# Reading the interface of a minibinder for Streptomyces RNA polymerase

The starting design was a 73-residue minibinder modelled against a largely helical surface of Streptomyces RNA polymerase, of which the sequence here may represent a single domain.

Target: MWPVDVHRPGTYAEFEAYVAGAAGRLLHVAVLLTAEPLEEPAAARRLLAGALARTYAQWRRVRRDDPYDHTRRELCAAFARTGRRHHGGRGLLAPLGPLERLVLVLRVYEGVAEEVTAAQLGLPAERVRALCARGVAAVRSREAA

Starting design: MKITRKSITEKEWEFLMGLFRDNEGDSQAIYEADPEGLYDFLKIILKMFKRIFFEKFGDRDGKPTEEDFYKWR

Predicted starting complex, target first:
């Protein structure tokens, strides 16, 4: 059953305020994942728009319980489903595979705890730790070049 | 007056539909959940991306235009 209380025009002001506060950082999350230049973030825009659409569709429930975390989870899930489309690319994380990008973005850029990251991605915590270490090492090697 | 409140230009529509071209399930979910709210949602998304674009490029020597925004792939 769809949420009955999704919106009328005057009631979407809260969602708009949420989007205004969150979207810049979430777009950067998406750009890091897709390995696009920030000047040409077409896939990242699509990922974010989809994640916001899914957040809006569930807004009545989500608004009471950390909508930023919800949108970020939807964004990461969508990236994971389409990860093969984003192999390679440009930007800081381009040398990393999709799973390493997810771990590095969640752990380092977003500061999500190791155990939470592991639960979100369906991985053992030691696997998250190893992927994060490999990702950091790869990024440092690139910056030194 | 009453037309402009609900109007979406062809450029705006092309930009918005490009966001969901490969992801029709997301726009369909909104339409099924709140068909009258779909255009309000789309306007929020458009406003959001314009704000990000103009803030990102607002301090450059040349001022960005709306035409520049629609080239921001």
């Amino acid at each position: 059953m769809w949420p009955v209380d999704v919106h009328r025009p005057g009631t979407y002001a809260e969602f708009e305020a949420y989007v205004a506060g969150a979207a810049g950082r979430l777009l950067h999350v998406a750009v890091l994942l897709t390995a696009e230049p920030l000047e040409e973030p077409a896939a990242a825009r699509r990922l974010l728009a989809g994640a916001l659409a899914r957040t809006y569709a569930q807004w009545r429930r989500v608004r009471r319980d950390d909508p930023y975390d919800h949108t970020r989870r939807e964004l990461c899930a969508a990236f994971a489903r389409t990860g093969r489309r984003h192999h390679g690319g440009r930007g800081l994380l381009a040398p990393l595979g999709p799973l390493e990008r997810l771990v590095l973005v969640l752990r380092v850029y977003e500061g999500v705890a190791e155990e939470v990251t592991a639960a979100q991605l369906g991985l053992p915590a030691e696997r998250v730790r190893a992927l994060c270490a490999r990702g950091v090492a790869a990024v440092r090697s690139r910056e030194a070049a | 007056m009453k037309i402009t409140r609900k109007s979406i230009t062809e450029k705006e529509w092309e930009f918005l539909m490009g966001l969901f071209r490969d992801n029709e399930g997301d726009s369909q979910a909104i339409y099924e959940a709140d068909p009258e709210g779909l255009y309000d949602f789309l306007k929020i998304i458009l406003k959001m991306f314009k704000r990000i674009f103009f803030e990102k490029f607002g301090d450059r020597d040349g001022k960005p235009t709306e035409e520049d925004f629609y080239k921001w792939r």

Binder helix 3 supplied most of the interface. Its F41, I44, I45, M48, F49 and I52 lay along a mainly hydrophobic strip that included target F15, V19, A23, L27, L48, L52 and Y56, while binder K47 formed a salt bridge with target E16. Helix 1 rested against target R45 and A49, helix 2 reached target A53 and R54, and the binder's terminal W72 and R73 made hydrogen bonds around target E39, A42 and R45.

All structures and effects on binding here were a prediction model's estimates, presumably reasonable but not measured. Each replacement was made in the best design so far, called the reference.

## Design 1: F20->L

Binder F20, in helix 1, lay against target A49. The predicted binding call for F20->L was essentially no change, and the reference stayed. Leucine kept the A49 contact, suggesting that a smaller hydrophobic side chain could cover this methyl group. Elsewhere, the hydrogen bond to target Y56 passed from binder D34 to the backbone of binder G37.

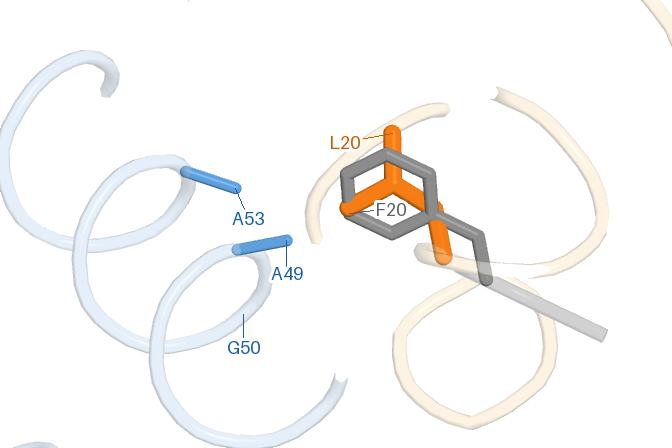
F20->L near target A49, G50 and A53, with the old side chain gray, the new one orange and target residues blue. Only one of the repeated predictions is pictured each time, with dashes for its possible hydrogen bonds; the discussion ignores those that don't recur across predictions.

## Design 2: F49->S

Binder F49, in helix 3, sat against target R45 and L48. With F49->S, the target was expected to be held far more weakly, so phenylalanine stayed. The binder could no longer be placed reliably. A small polar serine probably left a gap where the ring had been buried.

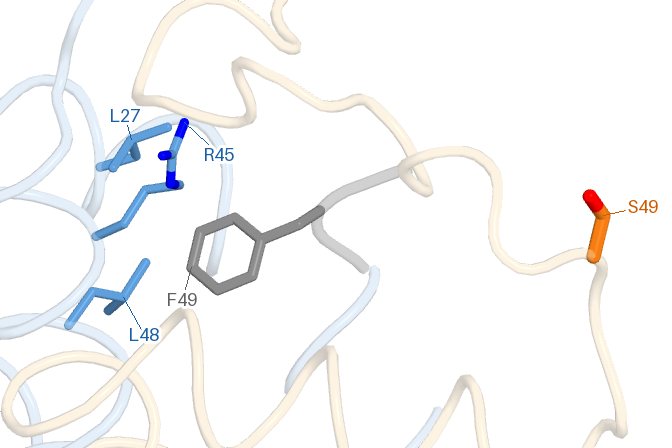
F49->S laid onto the earlier design's pose, with target L27, R45 and L48.

## Design 3: E32->I

Binder E32, in helix 2, had no consistent contact with the target. The calculations indicated that E32->I strongly disfavored complex formation, and it was dropped. No dependable pose emerged. The contacts did not explain this, although an effect on the binder's own fold was possible.

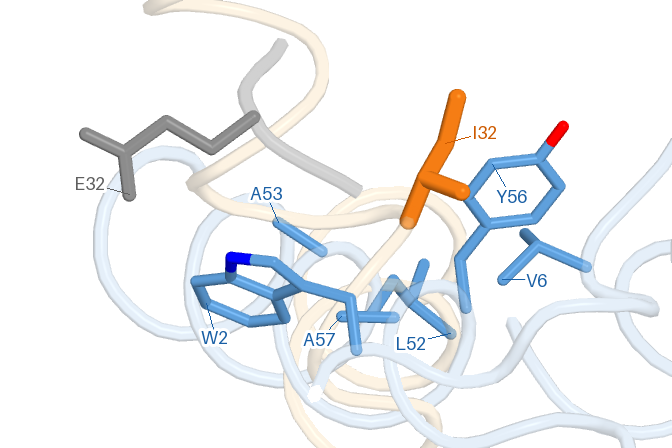
E32->I superposed on the earlier design's pose, with target residues including W2, V6, L52 and Y56.

## Design 4: F41->D

Binder F41, in helix 3, nestled among target F15, L52, A53 and Y56. In the modelled complex, the F41->D variant bound far less favorably than the reference and was discarded. Its position on the target became uncertain. Aspartate presumably gave up the ring's packing while bringing a charge into a site poorly suited to solvating it.

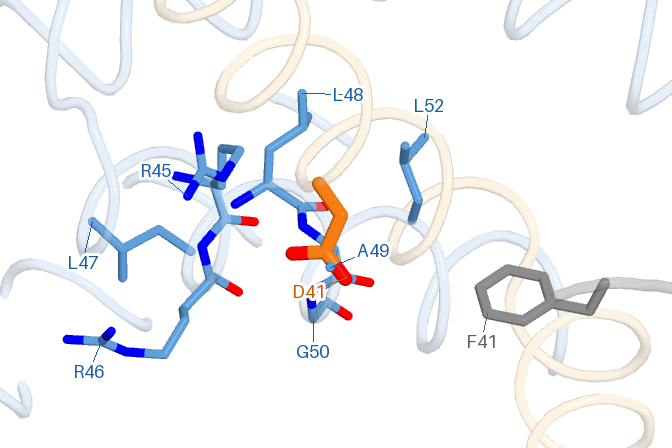
F41->D laid onto the earlier design's pose, with target R45 through G50 and L52.

## Design 5: F49->A

This replacement trimmed binder F49, the ring against target R45 and L48, to a methyl group. The computed call for F49->A was a large loss, leaving the reference in place. As with serine, there was no trustworthy placement. Since alanine is nonpolar and suits helices, missing bulk was the likelier common cause.

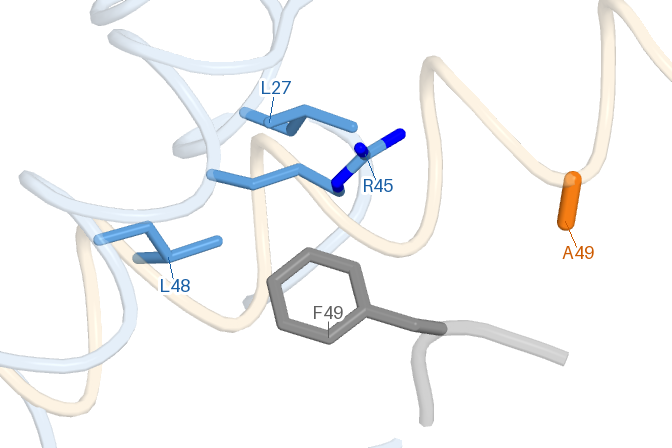
F49->A superposed on the earlier design's pose, beside target L27, R45 and L48.

## Design 6: R51->K

Binder R51, in helix 3, only grazed target A20. With R51->K, the target was predicted to be held about equally tightly, and arginine was retained. Lysine brushed A20 in the same way, so this marginal site seemed to accept either long, positive side chain.

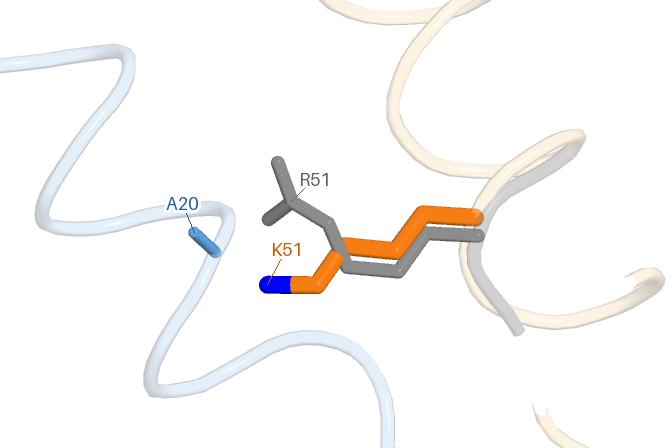
R51->K beside target A20.

## Design 7: E36->D

Binder E36, near the start of helix 3, made glancing contact with target R8. The calculations found E36->D roughly neutral toward complex formation, and it was not carried forward. Aspartate lightly touched target Y12 instead, while binder F57 took over from binder K56 against target L38. Neither acid appeared to contribute much.

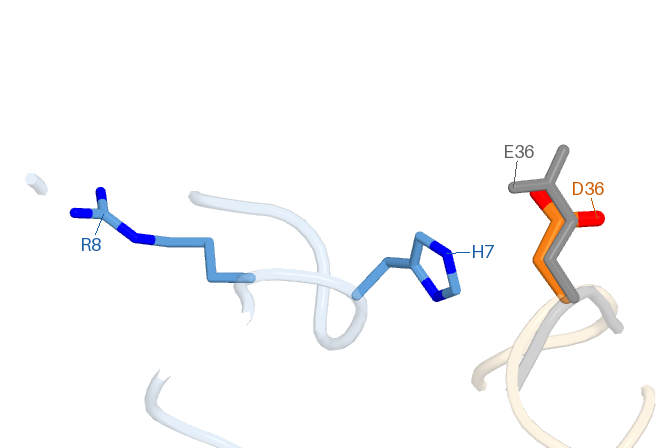
E36->D with target H7 and R8.

## Design 8: L19->Q

Binder L19, in helix 1, leaned on target R45 and A49. In the modelled complex, the L19->Q variant bound far more favorably than the reference and took its place.

Glutamine stayed against target R45 and added a hydrogen bond to it. Binder F49 shifted from target L48 to A49, and binder R73 gained contact with target E40. The amide probably suited the arginine better because it could engage the polar guanidinium group while preserving packing, though the neighboring adjustments may also have helped.

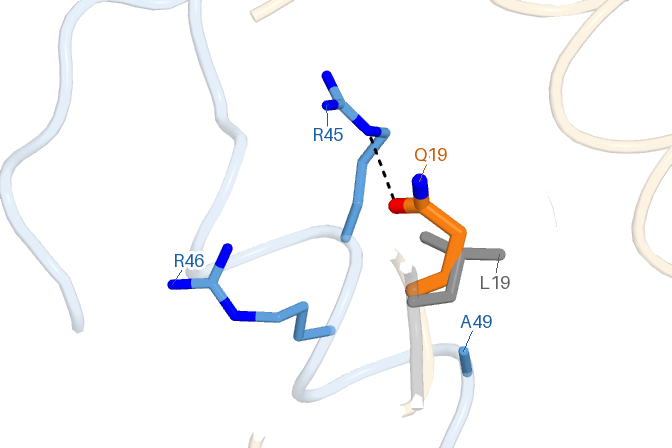
L19->Q with target R45, R46 and A49.

## Design 9: Q19->E

Binder Q19 now lay against target R45 and hydrogen-bonded to it. The predicted call for Q19->E, similar in shape but charged, was a large loss, so glutamine stayed.

Glutamate kept the packing and formed a salt bridge with R45. However, binder F49 lost target A49, and binder R73 lost both its contact with target E40 and its backbone hydrogen bond to target R45. The ion pair may not have repaid the cost of desolvating a charge and disturbing its neighbors.

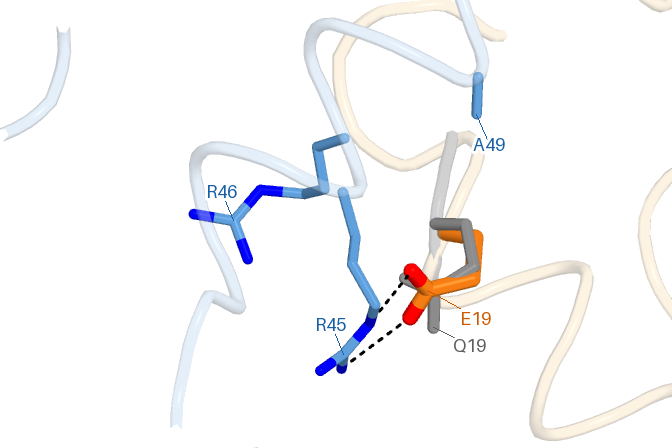
Q19->E with target R45, R46 and A49.

## Design 10: F49->D

In the reference, binder F49 contacted target R45 and A49. With F49->D, the target was expected to be held much more weakly, and the replacement was rejected. No reliable arrangement of the complex remained. The nearby arginine apparently could not compensate for the missing ring, consistent with serine and alanine in pointing to a need for hydrophobic bulk.

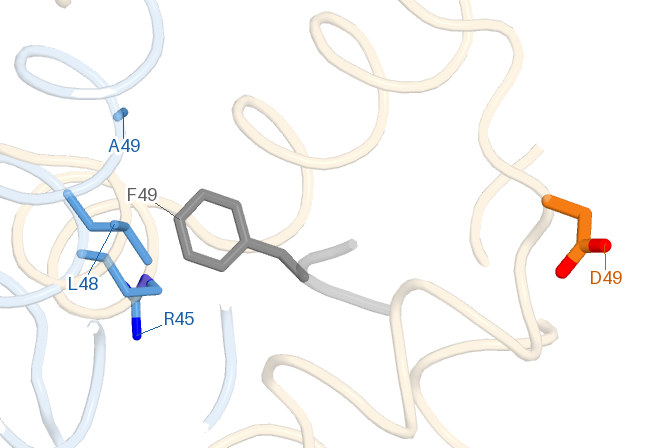
F49->D laid onto the earlier design's pose, with target R45, L48 and A49.

## Design 11: D22->P

Binder D22, in the loop after helix 1, rested against target R46 and formed a salt bridge with it. The calculations indicated that D22->P disfavored complex formation, so aspartate was kept. Proline made no persistent target contact, and binder R73 lost its backbone hydrogen bond to target R45. Removing the charge pair was a likely cause, perhaps compounded by proline's restricted backbone.

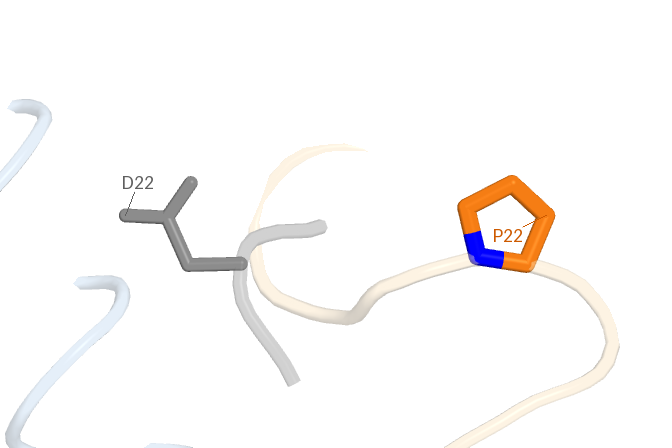
D22->P with the old binder laid onto the new pose and no target residue close enough to be drawn.

## Design 12: D40->R

Binder D40, in helix 3, lay against target Y12. In the modelled complex, the D40->R variant bound more favorably and became the reference. Arginine kept the Y12 contact, while binder I44 lost its own contact with that ring. A long, cationic side chain may suit an aromatic neighbor better than a short acid does, but no new interaction appeared to confirm this.

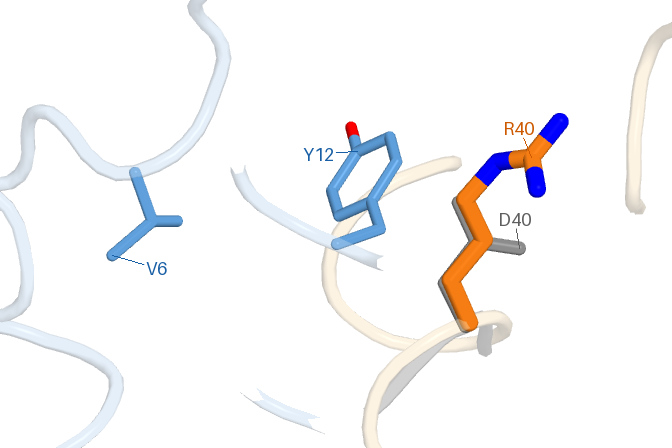
D40->R with target V6 and Y12.

## Design 13: S27->L

Binder S27, in helix 2, had no lasting contact with the target. The computed call for S27->L was a gain, and this design became the reference. Leucine just reached target A53. So light a touch hardly explained the result, though a little extra hydrophobic coverage or leucine's greater preference for helices could have contributed.

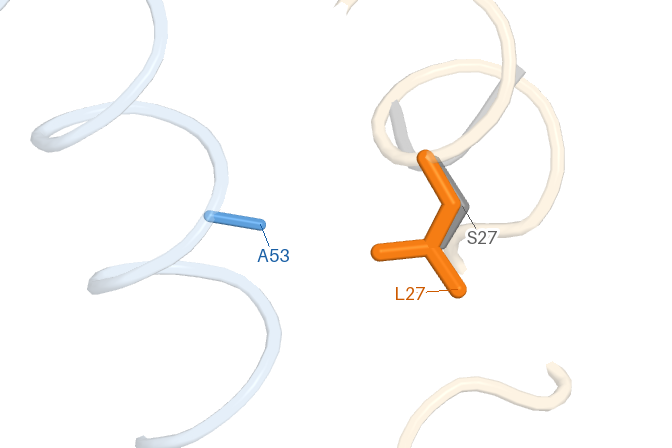
S27->L beside target A53.

## Design 14: E36->D

In this reference, binder E36 skimmed target Y12. With E36->D, the target was predicted to be held about as tightly as before, and glutamate stayed. The shorter aspartate had no regular target contact. As in design 7, the reach of this acid seemed to matter little.

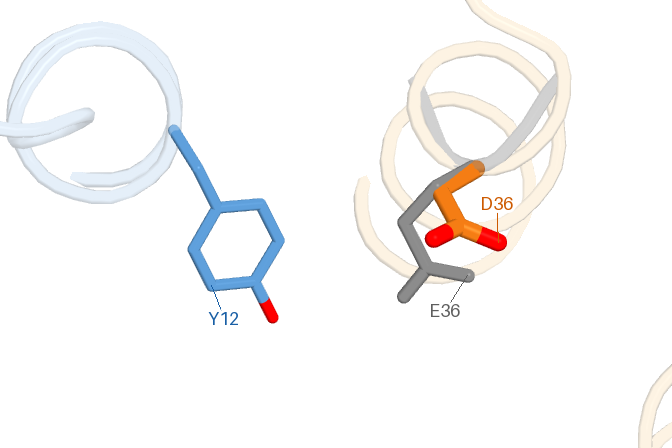
E36->D with target Y12.

## Design 15: F20->Y

Binder F20 still covered target A49, and F20->Y added a hydroxyl to its ring. The calculations indicated that this disfavored complex formation, and it was not adopted.

Tyrosine did not keep a steady contact with the target. Binder N23 gained a hydrogen bond to the backbone of target R46, but the backbone bond between binder R73 and target A42 disappeared. Given that leucine had been tolerated, the added polarity or length probably fitted poorly here.

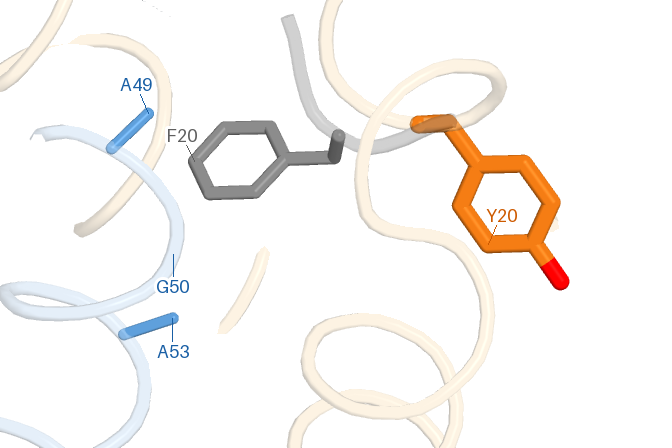
F20->Y with target A49, G50 and A53.

## Design 16: D26->F

Binder D26, in helix 2, sat against target R54 in a salt bridge. In the modelled complex, the D26->F variant bound about as favorably as the reference, which was retained. The ring spread over target A53, R54 and A57, while binder N23 and I30 lost contact with target G50 and A53, respectively. The new packing seemed to offset roughly what was given up.

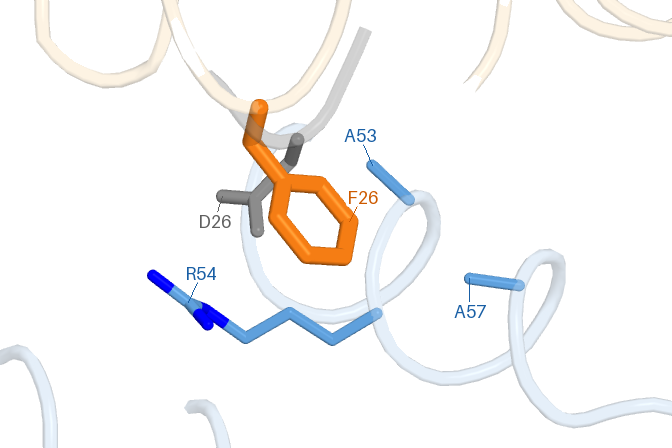
D26->F with target A53, R54 and A57.

## Design 17: D34->I

Binder D34, in the loop before helix 3, hydrogen-bonded to target Y12 in the reference. The predicted call for D34->I was a large loss, and aspartate was kept. The binder adopted a different pose, with isoleucine only brushing target G24 and L27. Losing the hydrogen bond, or reshaping the loop with a branched hydrophobic residue, may have undone the original orientation.

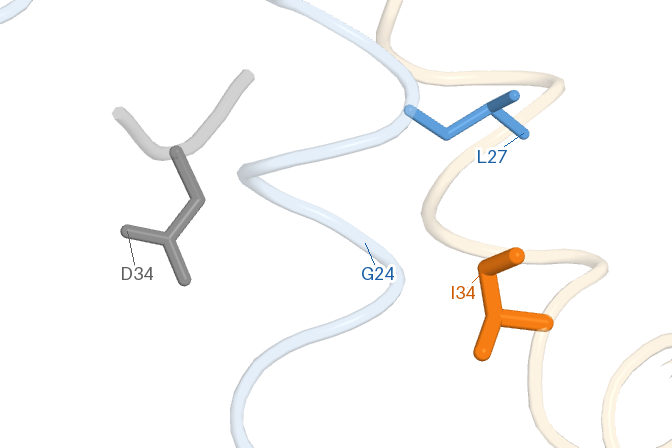
D34->I with the old binder laid onto the new pose, showing target G24 and L27.

## The best design and what the target favored

The best design overall was design 13, carrying L19->Q + S27->L + D40->R. It was predicted to bind far better than the start, with a confidently modelled interface.

Final design: MKITRKSITEKEWEFLMGQFRDNEGDLQAIYEADPEGLYRFLKIILKMFKRIFFEKFGDRDGKPTEEDFYKWR

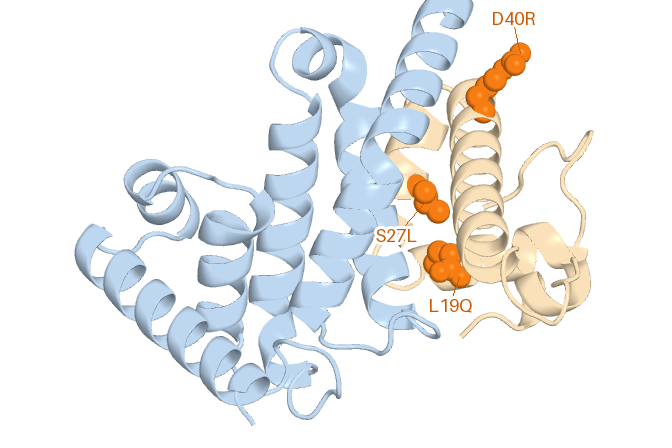
The whole final complex, with the target pale blue, the binder pale orange and side chains that differ from the start as orange spheres.

The predictions favored a hydrophobic face on binder helix 3, built from F41, I44, I45, M48, F49 and I52. Only positions 41 and 49 of that face were varied, and both appeared to need bulky nonpolar side chains. Around it, binder D22, D26 and K47 paired with target R46, R54 and E16, respectively, although phenylalanine served about as well at position 26. Binder W72 and R73 added hydrogen bonds to the target backbone.

At binder position 19, facing target R45, the predictions strongly preferred neutral, hydrogen-bonding glutamine over leucine or glutamate. They also favored arginine at binder position 40 against target Y12, leucine at 27, and phenylalanine or leucine at 20. Conservative replacements at binder positions 36 and 51 made little difference.

The binder changes they argued against were small or acidic residues at 49, aspartate at 41, tyrosine at 20, proline at 22, and isoleucine in place of D34 or E32, even though E32 had no consistent partner on the target.